Biochemist: A histidine sits among the glutamates and leucines of this mostly helical site, on a multidrug DMT transporter permease from Salinigranum. The binder is a nanobody, numbered sequentially.

Target: MRWLQSGLRRDICVIVAELDDPTGQQAKAALERHYDDRIRPKTFHGALDALVRDGFLSRRQDGLADRYALTDAGERRLLDQHAWVASATEALAERDDRERGDGAT

Starting binder: EVQLQASGGGLVQPGGSLRLSCAASGILAGIRLVSWYRQAPGKQREVVATIMKTGTIFYQDSVEGRFTISRDMAKNTVYLQMNSLKPEDTAVYFCNAVKSFLEGIEYWGQGTQVTVSS

Predicted complex (target, then binder):
Amino acid sequence: MRWLQSGLRRDICVIVAELDDPTGQQAKAALERHYDDRIRPKTFHGALDALVRDGFLSRRQDGLADRYALTDAGERRLLDQHAWVASATEALAERDDRERGDGAT
Amino acid sequence: EVQLQASGGGLVQPGGSLRLSCAASGILAGIRLVSWYRQAPGKQREVVATIMKTGTIFYQDSVEGRFTISRDMAKNTVYLQMNSLKPEDTAVYFCNAVKSFLEGIEYWGQGTQVTVSS
């Protein structure tokens, strides 16, 4: 499955949202825990740099390490992804409501 | 676990106003975003307004300038002030809260009907 290459940037944005201003190492470690697998340092940092270059993440120096946050554009992309999933799963939510209602009657 | 209670819908004339409330049973502090969605008959559910944990707010273009999302952290409640209502705003409105994008943890309120008609 190749979704990791196409989804790595998306998943980094998810991790940055989850951790509230993580360092690159904190984000990498959290994403590796989620994948239950290692990510090569060049692959991870290349994706991170691309997200900053393309305006989805901001980078700020905090002592000896850089920290990352979603920009407004990054937050918009994350929201758009969530809204799309919410639309796609609408039928499942409606089915659950009918089953609870049927059970009550 | 967070439960959401949406309220404040009703029948209103064009140009009127309503305020929707989404009360959370629990603390909003851990919530990444709260959104209002709406669904008109025969249409897909669509996001209307979102307030992020960071305070960043997004609106659908069709409601920007007319709707205002806000939150009261002390009351664990998110509001949608809807002004200058149009018939096109007629829909069932739902609130949604995302706790974790990573783990897919989110909560939905039951819908509240908003009807804009003369």

Structural biologist: All structures and binding outcomes here are computed, not measured. That histidine is the target's His82. The binder's CDR3 lies against it and reaches toward the target's Glu18, CDR2 covers Glu75 and Leu79, and the framework meets the helix around Ala86 and Glu90.

Biochemist: Is N96Y+L102W predicted to outperform the starting binder?

Structural biologist: No, it underperforms. In CDR3, Tyr96 gains a hydrogen bond to the target's His82, while Glu106 loses its own. Trp102 reaches further than leucine, to the target's Asp11 and Leu31, but leaves Glu18. Some framework contacts also go.

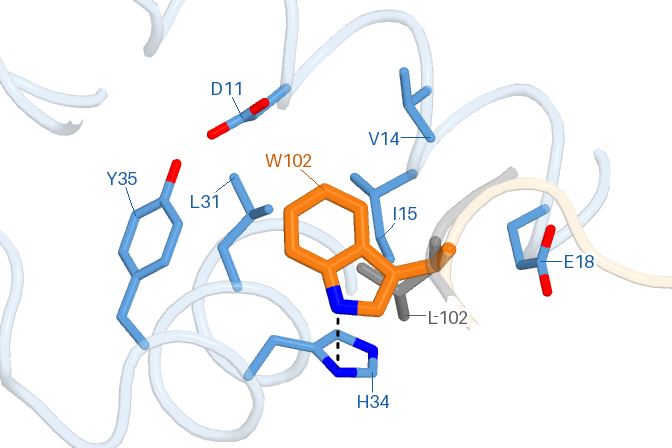
L102W beside target Val14, Ile15 and His34, with the old side chain gray, the new one orange and target residues blue. In every panel, a dashed line is a polar contact in that particular model; the text follows the consensus of the predictions, so the two can differ.

Biochemist: Would S100R+L102K make the binder better?

Structural biologist: Probably not; it looks far worse, with no reliable docking predicted. Ser100 hydrogen-bonded to the target's Glu18, and Leu102 nestled against Val14 and Ile15. Long, charged side chains may fit poorly there, despite the nearby acid.

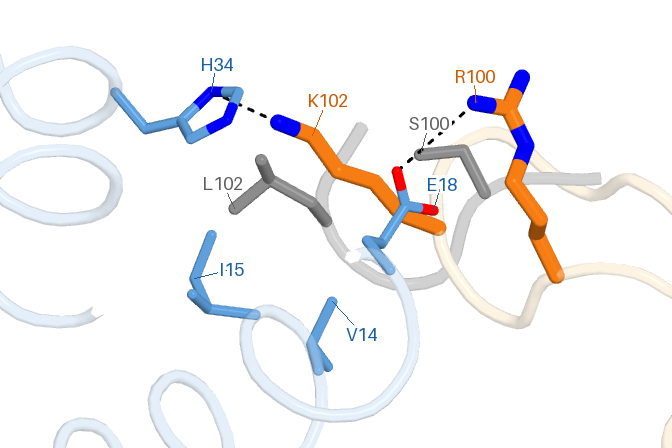
S100R+L102K near target Val14, Ile15, Glu18 and His34.

Biochemist: What's the binding outcome of L33F+N96S?

Structural biologist: A predicted reduction. In CDR1, Phe33 rests on the target's Leu79 and His82, where leucine only grazed Leu79. Ser96 loses asparagine's faint touch on His82, and the binder's Thr54 and Thr56 lose their hydrogen bonds to Glu75, which may outweigh the added packing.

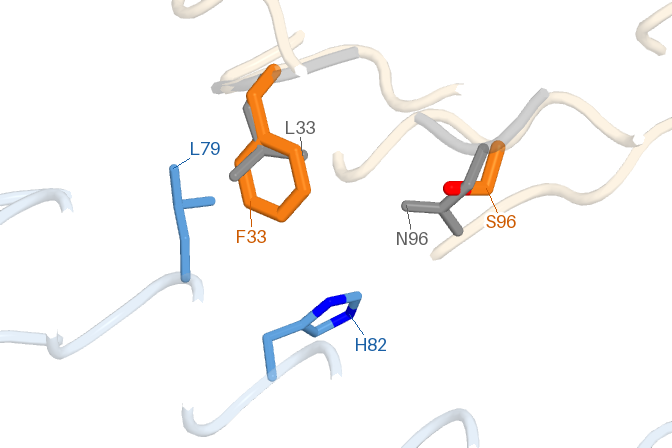
L33F+N96S near target Leu79 and His82.

Biochemist: Relative to the running best, would R32K+T50S be expected to raise or lower binding?

Structural biologist: Raise it, most likely, so both changes carry forward. Lys32 in CDR1 stays on the target's Glu18 but loses arginine's links to Ala17 and Asp20. Ser50 in CDR2 contacts Leu79 as threonine did. The gain may be indirect: the binder's Leu33 settles onto Leu79, and Phe101 adds Ala17 packing and a backbone hydrogen bond to Glu18.

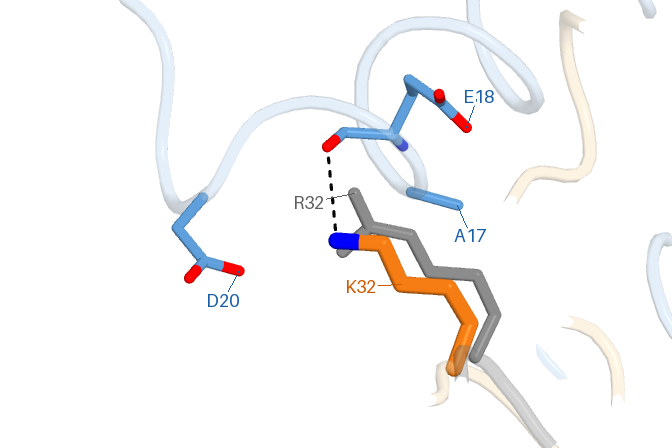
R32K beside target Ala17, Glu18 and Asp20.

Biochemist: Does T56A+S100G beat that new running best in the predictions?

Structural biologist: No, it falls far behind, without a trustworthy pose. Both changes remove hydroxyls that bonded to target acids: Thr56 in CDR2 to Asp72 and Glu75, and Ser100 to Glu18. Either loss could be responsible.

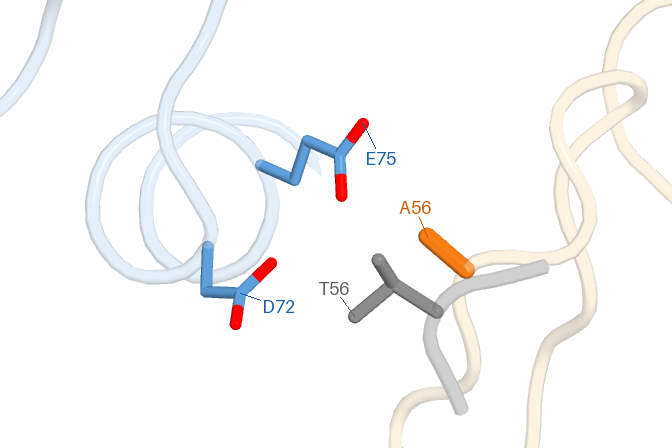
T56A near target Asp72 and Glu75.

Biochemist: Would L102V+E106Q improve things?

Structural biologist: Probably not; it looks worse. The shorter Val102 keeps the target's Glu18 and His34 but no longer reaches the greasy Val14 and Ile15. Gln106 drops glutamate's hydrogen bond to His82.

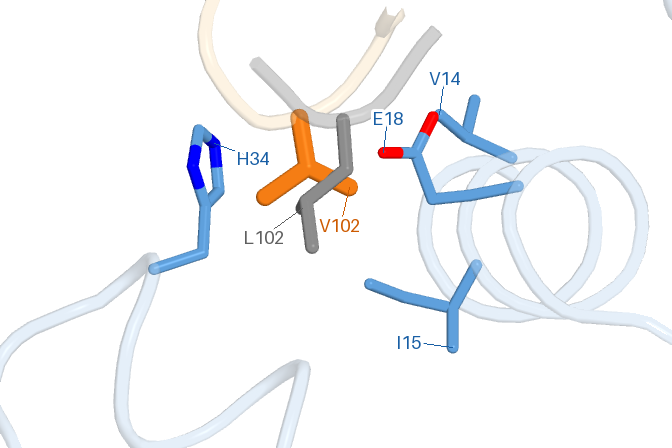
L102V beside target Val14, Ile15, Glu18 and His34.

Biochemist: What comes of F58H+F101T?

Structural biologist: A large predicted reduction. In CDR2, His58 bonds to the target's Glu75, but Thr54 and Thr56 stop doing so. Thr101 adds hydrogen bonds around Val14 and Glu18 while giving up phenylalanine's packing on Leu78 and His82. New polar bonds apparently don't repay those losses.

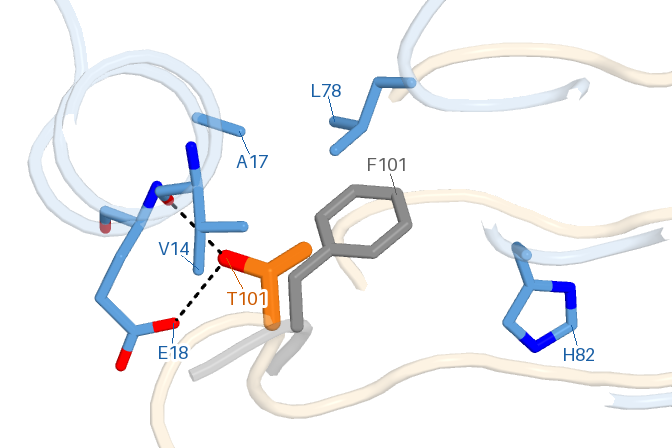
F101T with target Val14, Ala17, Glu18, Leu78 and His82.

Biochemist: Should S35T+F58T raise or lower binding?

Structural biologist: Lower it, most likely. Position 35 in CDR1 hardly meets the target either way. Phe58 spanned the target's Glu75, Arg76 and Leu79, whereas Thr58 covers only Leu79, suggesting that size matters there. Framework hydrogen bonds to His82 and Glu90 also disappear.

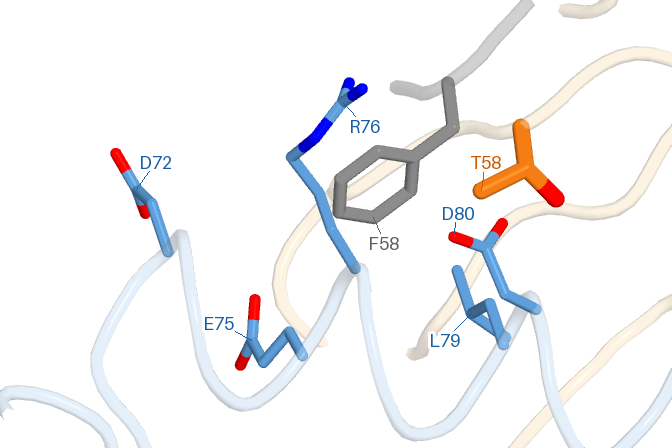
F58T near target Glu75, Arg76 and Leu79.

Biochemist: Is V98R+S100N predicted to outperform the running best?

Structural biologist: No, it underperforms badly. Arg98 in CDR3 lies against the target's His82, as valine did. Asn100 touches Glu18 without serine's hydrogen bond, perhaps because the longer amide cannot match that geometry. The same framework bonds go again.

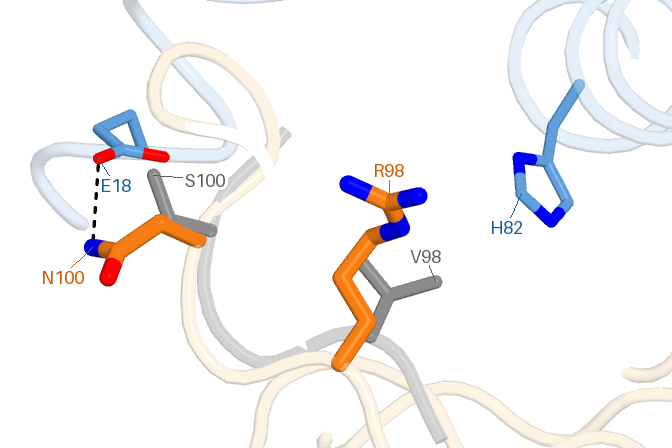
V98R+S100N beside target Glu18 and His82.

Biochemist: Would F101A+E106H make a better binder?

Structural biologist: Probably not; it looks much worse, and the binder shifts position. Ala101 keeps the backbone bond to the target's Glu18 but sheds all the ring's packing. His106 loses the bond to His82 and only brushes Ala93.

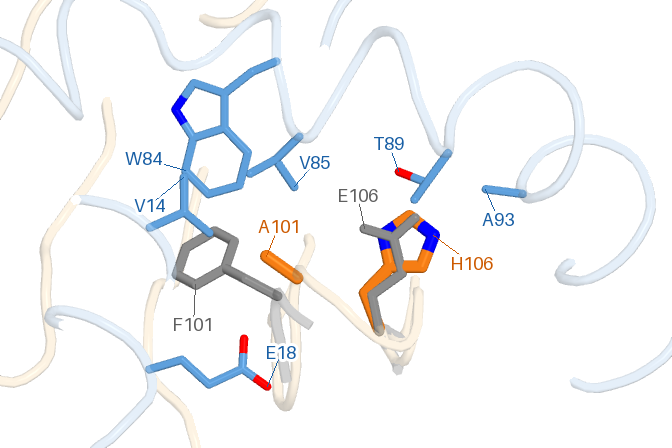
F101A+E106H, with the old binder laid onto the new pose, near target Val14, Glu18 and Ala93.

Biochemist: What's the outcome of T56I+F101Y?

Structural biologist: A steep predicted drop. Ile56 leans on the target's Glu75 but cannot hydrogen-bond to it or to Asp72. Tyr101 keeps phenylalanine's contacts with Ala17 and Leu78 but loses His82, and its hydroxyl finds no target partner.

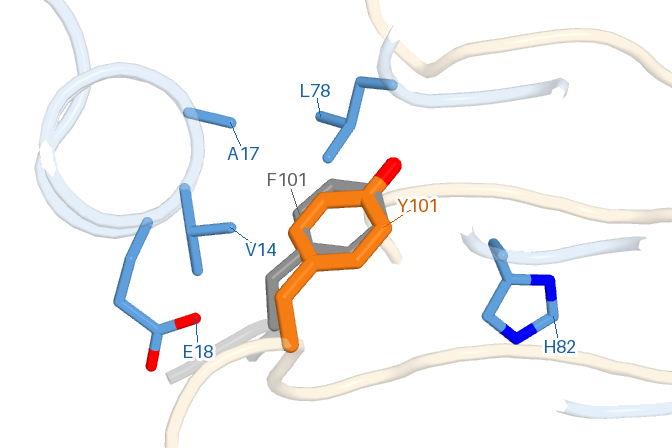
F101Y beside target Ala17, Glu18, Leu78 and His82.

Biochemist: Which way would T54A+E106D be expected to move binding?

Structural biologist: Down, most likely by a lot. Ala54 loses threonine's hydrogen bond and packing with the target's Glu75. Asp106 keeps the charge but seems too short to bond to His82.

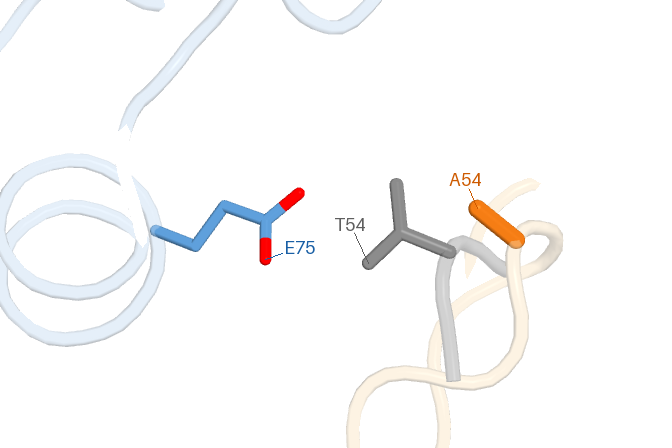
T54A near target Glu75.

Biochemist: Do the predictions put L33F+F58W ahead of the running best?

Structural biologist: They do, and both changes are kept. Phe33 adds the target's His82 to leucine's Leu79 contact. Trp58 leaves Glu75 and Arg76 to lie across Leu79, Asp80 and Ala83, hydrogen-bonding to Asp80 through a ring NH that phenylalanine lacks. The binder shifts, losing framework bonds from Tyr37 and Gln39 while its Arg45 gains a salt bridge to Glu90. L33F fared worse alongside N96S, so its partner change seems to matter.

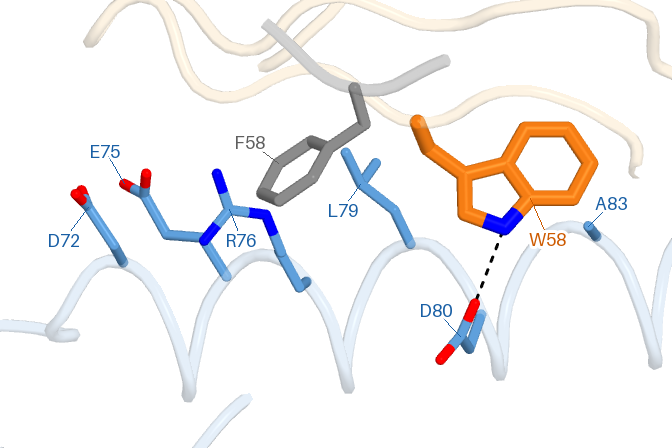
F58W among target Glu75, Arg76, Leu79, Asp80 and Ala83.

Biochemist: Would I57T+F101L make it better?

Structural biologist: Probably, yes, and this becomes the running best. Position 57 in CDR2 stays peripheral, with threonine skimming the target's Arg76 and Leu79. Leu101 keeps the Val14 packing and backbone bond to Glu18 but gives up Ala17 and Leu78. The contacts don't explain the gain.

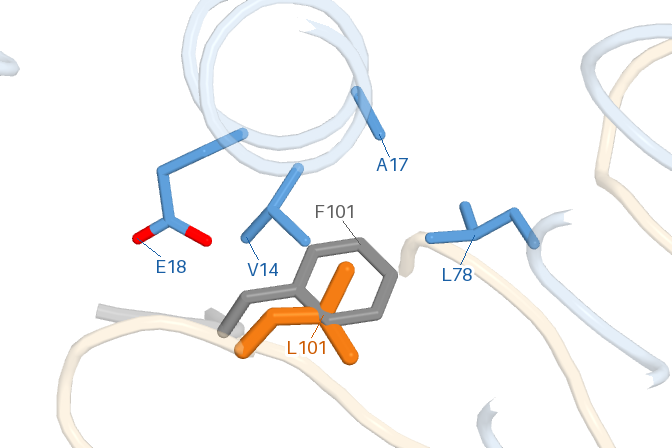
F101L with target Val14, Ala17, Glu18 and Leu78.

Biochemist: What happens with W58F+L102F?

Structural biologist: A large predicted reduction. Phe58 returns to the target's Glu75 and Arg76, forfeiting the Asp80 bond, and Thr54 loses its bond to Glu75. Phe102 adds Val14 and Leu31 but loses leucine's backbone bond to Glu18, so the ring may displace the loop.

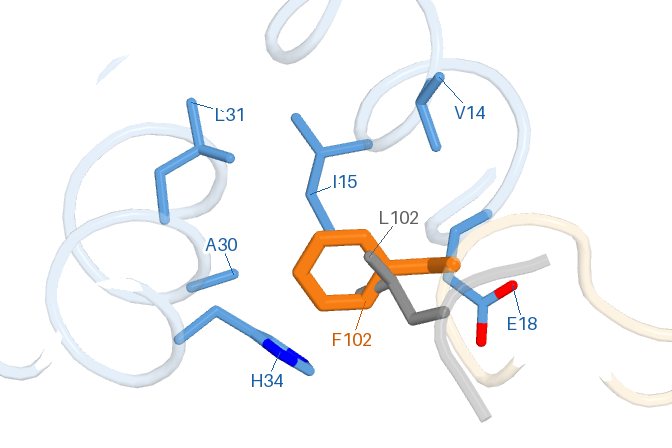
L102F among target Val14, Ile15, Glu18, Leu31 and His34.

Biochemist: Would F33L+L101F be expected to raise or lower binding?

Structural biologist: Lower it, most likely. Leu33 still contacts the target's Leu79 and His82, and Phe101 regains Ala17. However, the binder's Ser50 leaves Leu79 and its Thr56 loses the Asp72 bond. That supports keeping Phe33 and Leu101 together, without separating their effects.

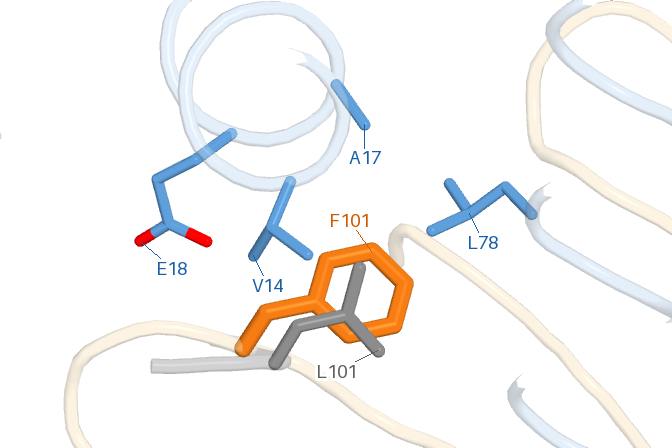
L101F beside target Val14, Ala17 and Glu18.

Biochemist: Is T56D+L102Y predicted to outperform the running best?

Structural biologist: No, it does far worse, with no dependable pose. Asp56 replaces a hydroxyl bonded to the target's Asp72 and Glu75 with a charge they would probably repel. Tyr102 puts a bulky, polar-tipped ring where leucine fitted against Ile15 and His34.

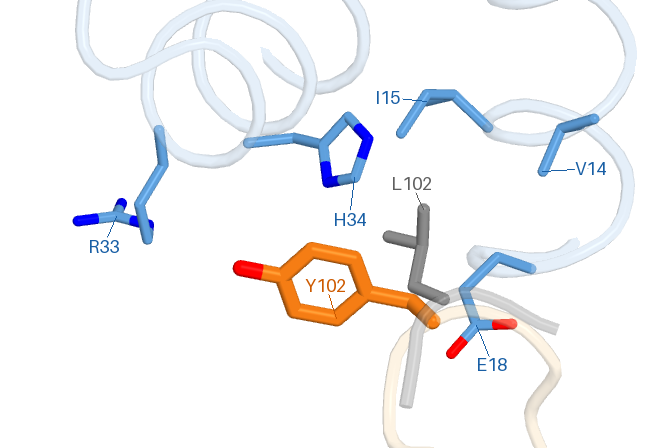
L102Y, laid onto the earlier design's pose, near target Ile15, Glu18 and His34.

Biochemist: Which design comes out best overall?

Structural biologist: The one carrying R32K+L33F+T50S+I57T+F58W+F101L. It is predicted to bind far better than the start, with a confidently modelled interface.

Final binder: EVQLQASGGGLVQPGGSLRLSCAASGILAGIKFVSWYRQAPGKQREVVASIMKTGTTWYQDSVEGRFTISRDMAKNTVYLQMNSLKPEDTAVYFCNAVKSLLEGIEYWGQGTQVTVSS

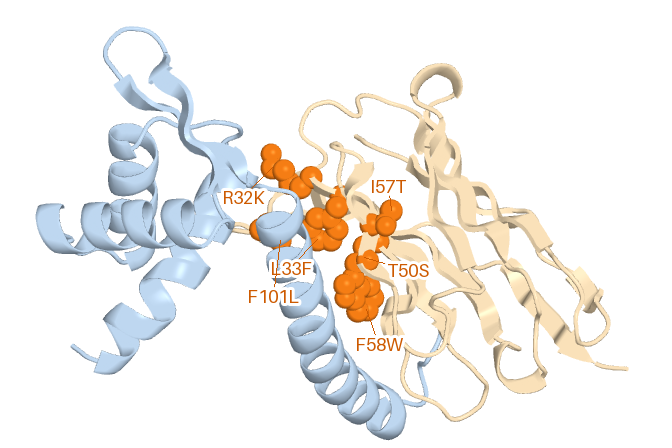
The final complex, with the target pale blue, the binder pale orange and side chains that differ from the start as orange spheres.

Biochemist: So what does this target want from a binder?

Structural biologist: The predictions favor small hydroxyl side chains facing its acids: binder Thr54 and Thr56 at Glu75 and Asp72, and Ser100 at Glu18. They favor aromatic cover for the target's Leu79, from Phe33 and from Trp58, which also bonds to Asp80. Near its Val14 and Ile15, they favor leucines at binder positions 101 and 102, with their backbones bonded to Glu18. Salt bridges complete the modelled interface, from the binder's Lys32 and Lys53 to Asp20 and from Arg45 to Glu90.

The changes came in pairs, so individual credit is uncertain. Still, the predictions argue against replacing those hydroxyls, shrinking position 58, putting tiny or polar residues at 101, or swapping Leu102 for something shorter, aromatic or charged. Extra contacts at one spot often come with lost hydrogen bonds elsewhere, so judge the whole interface.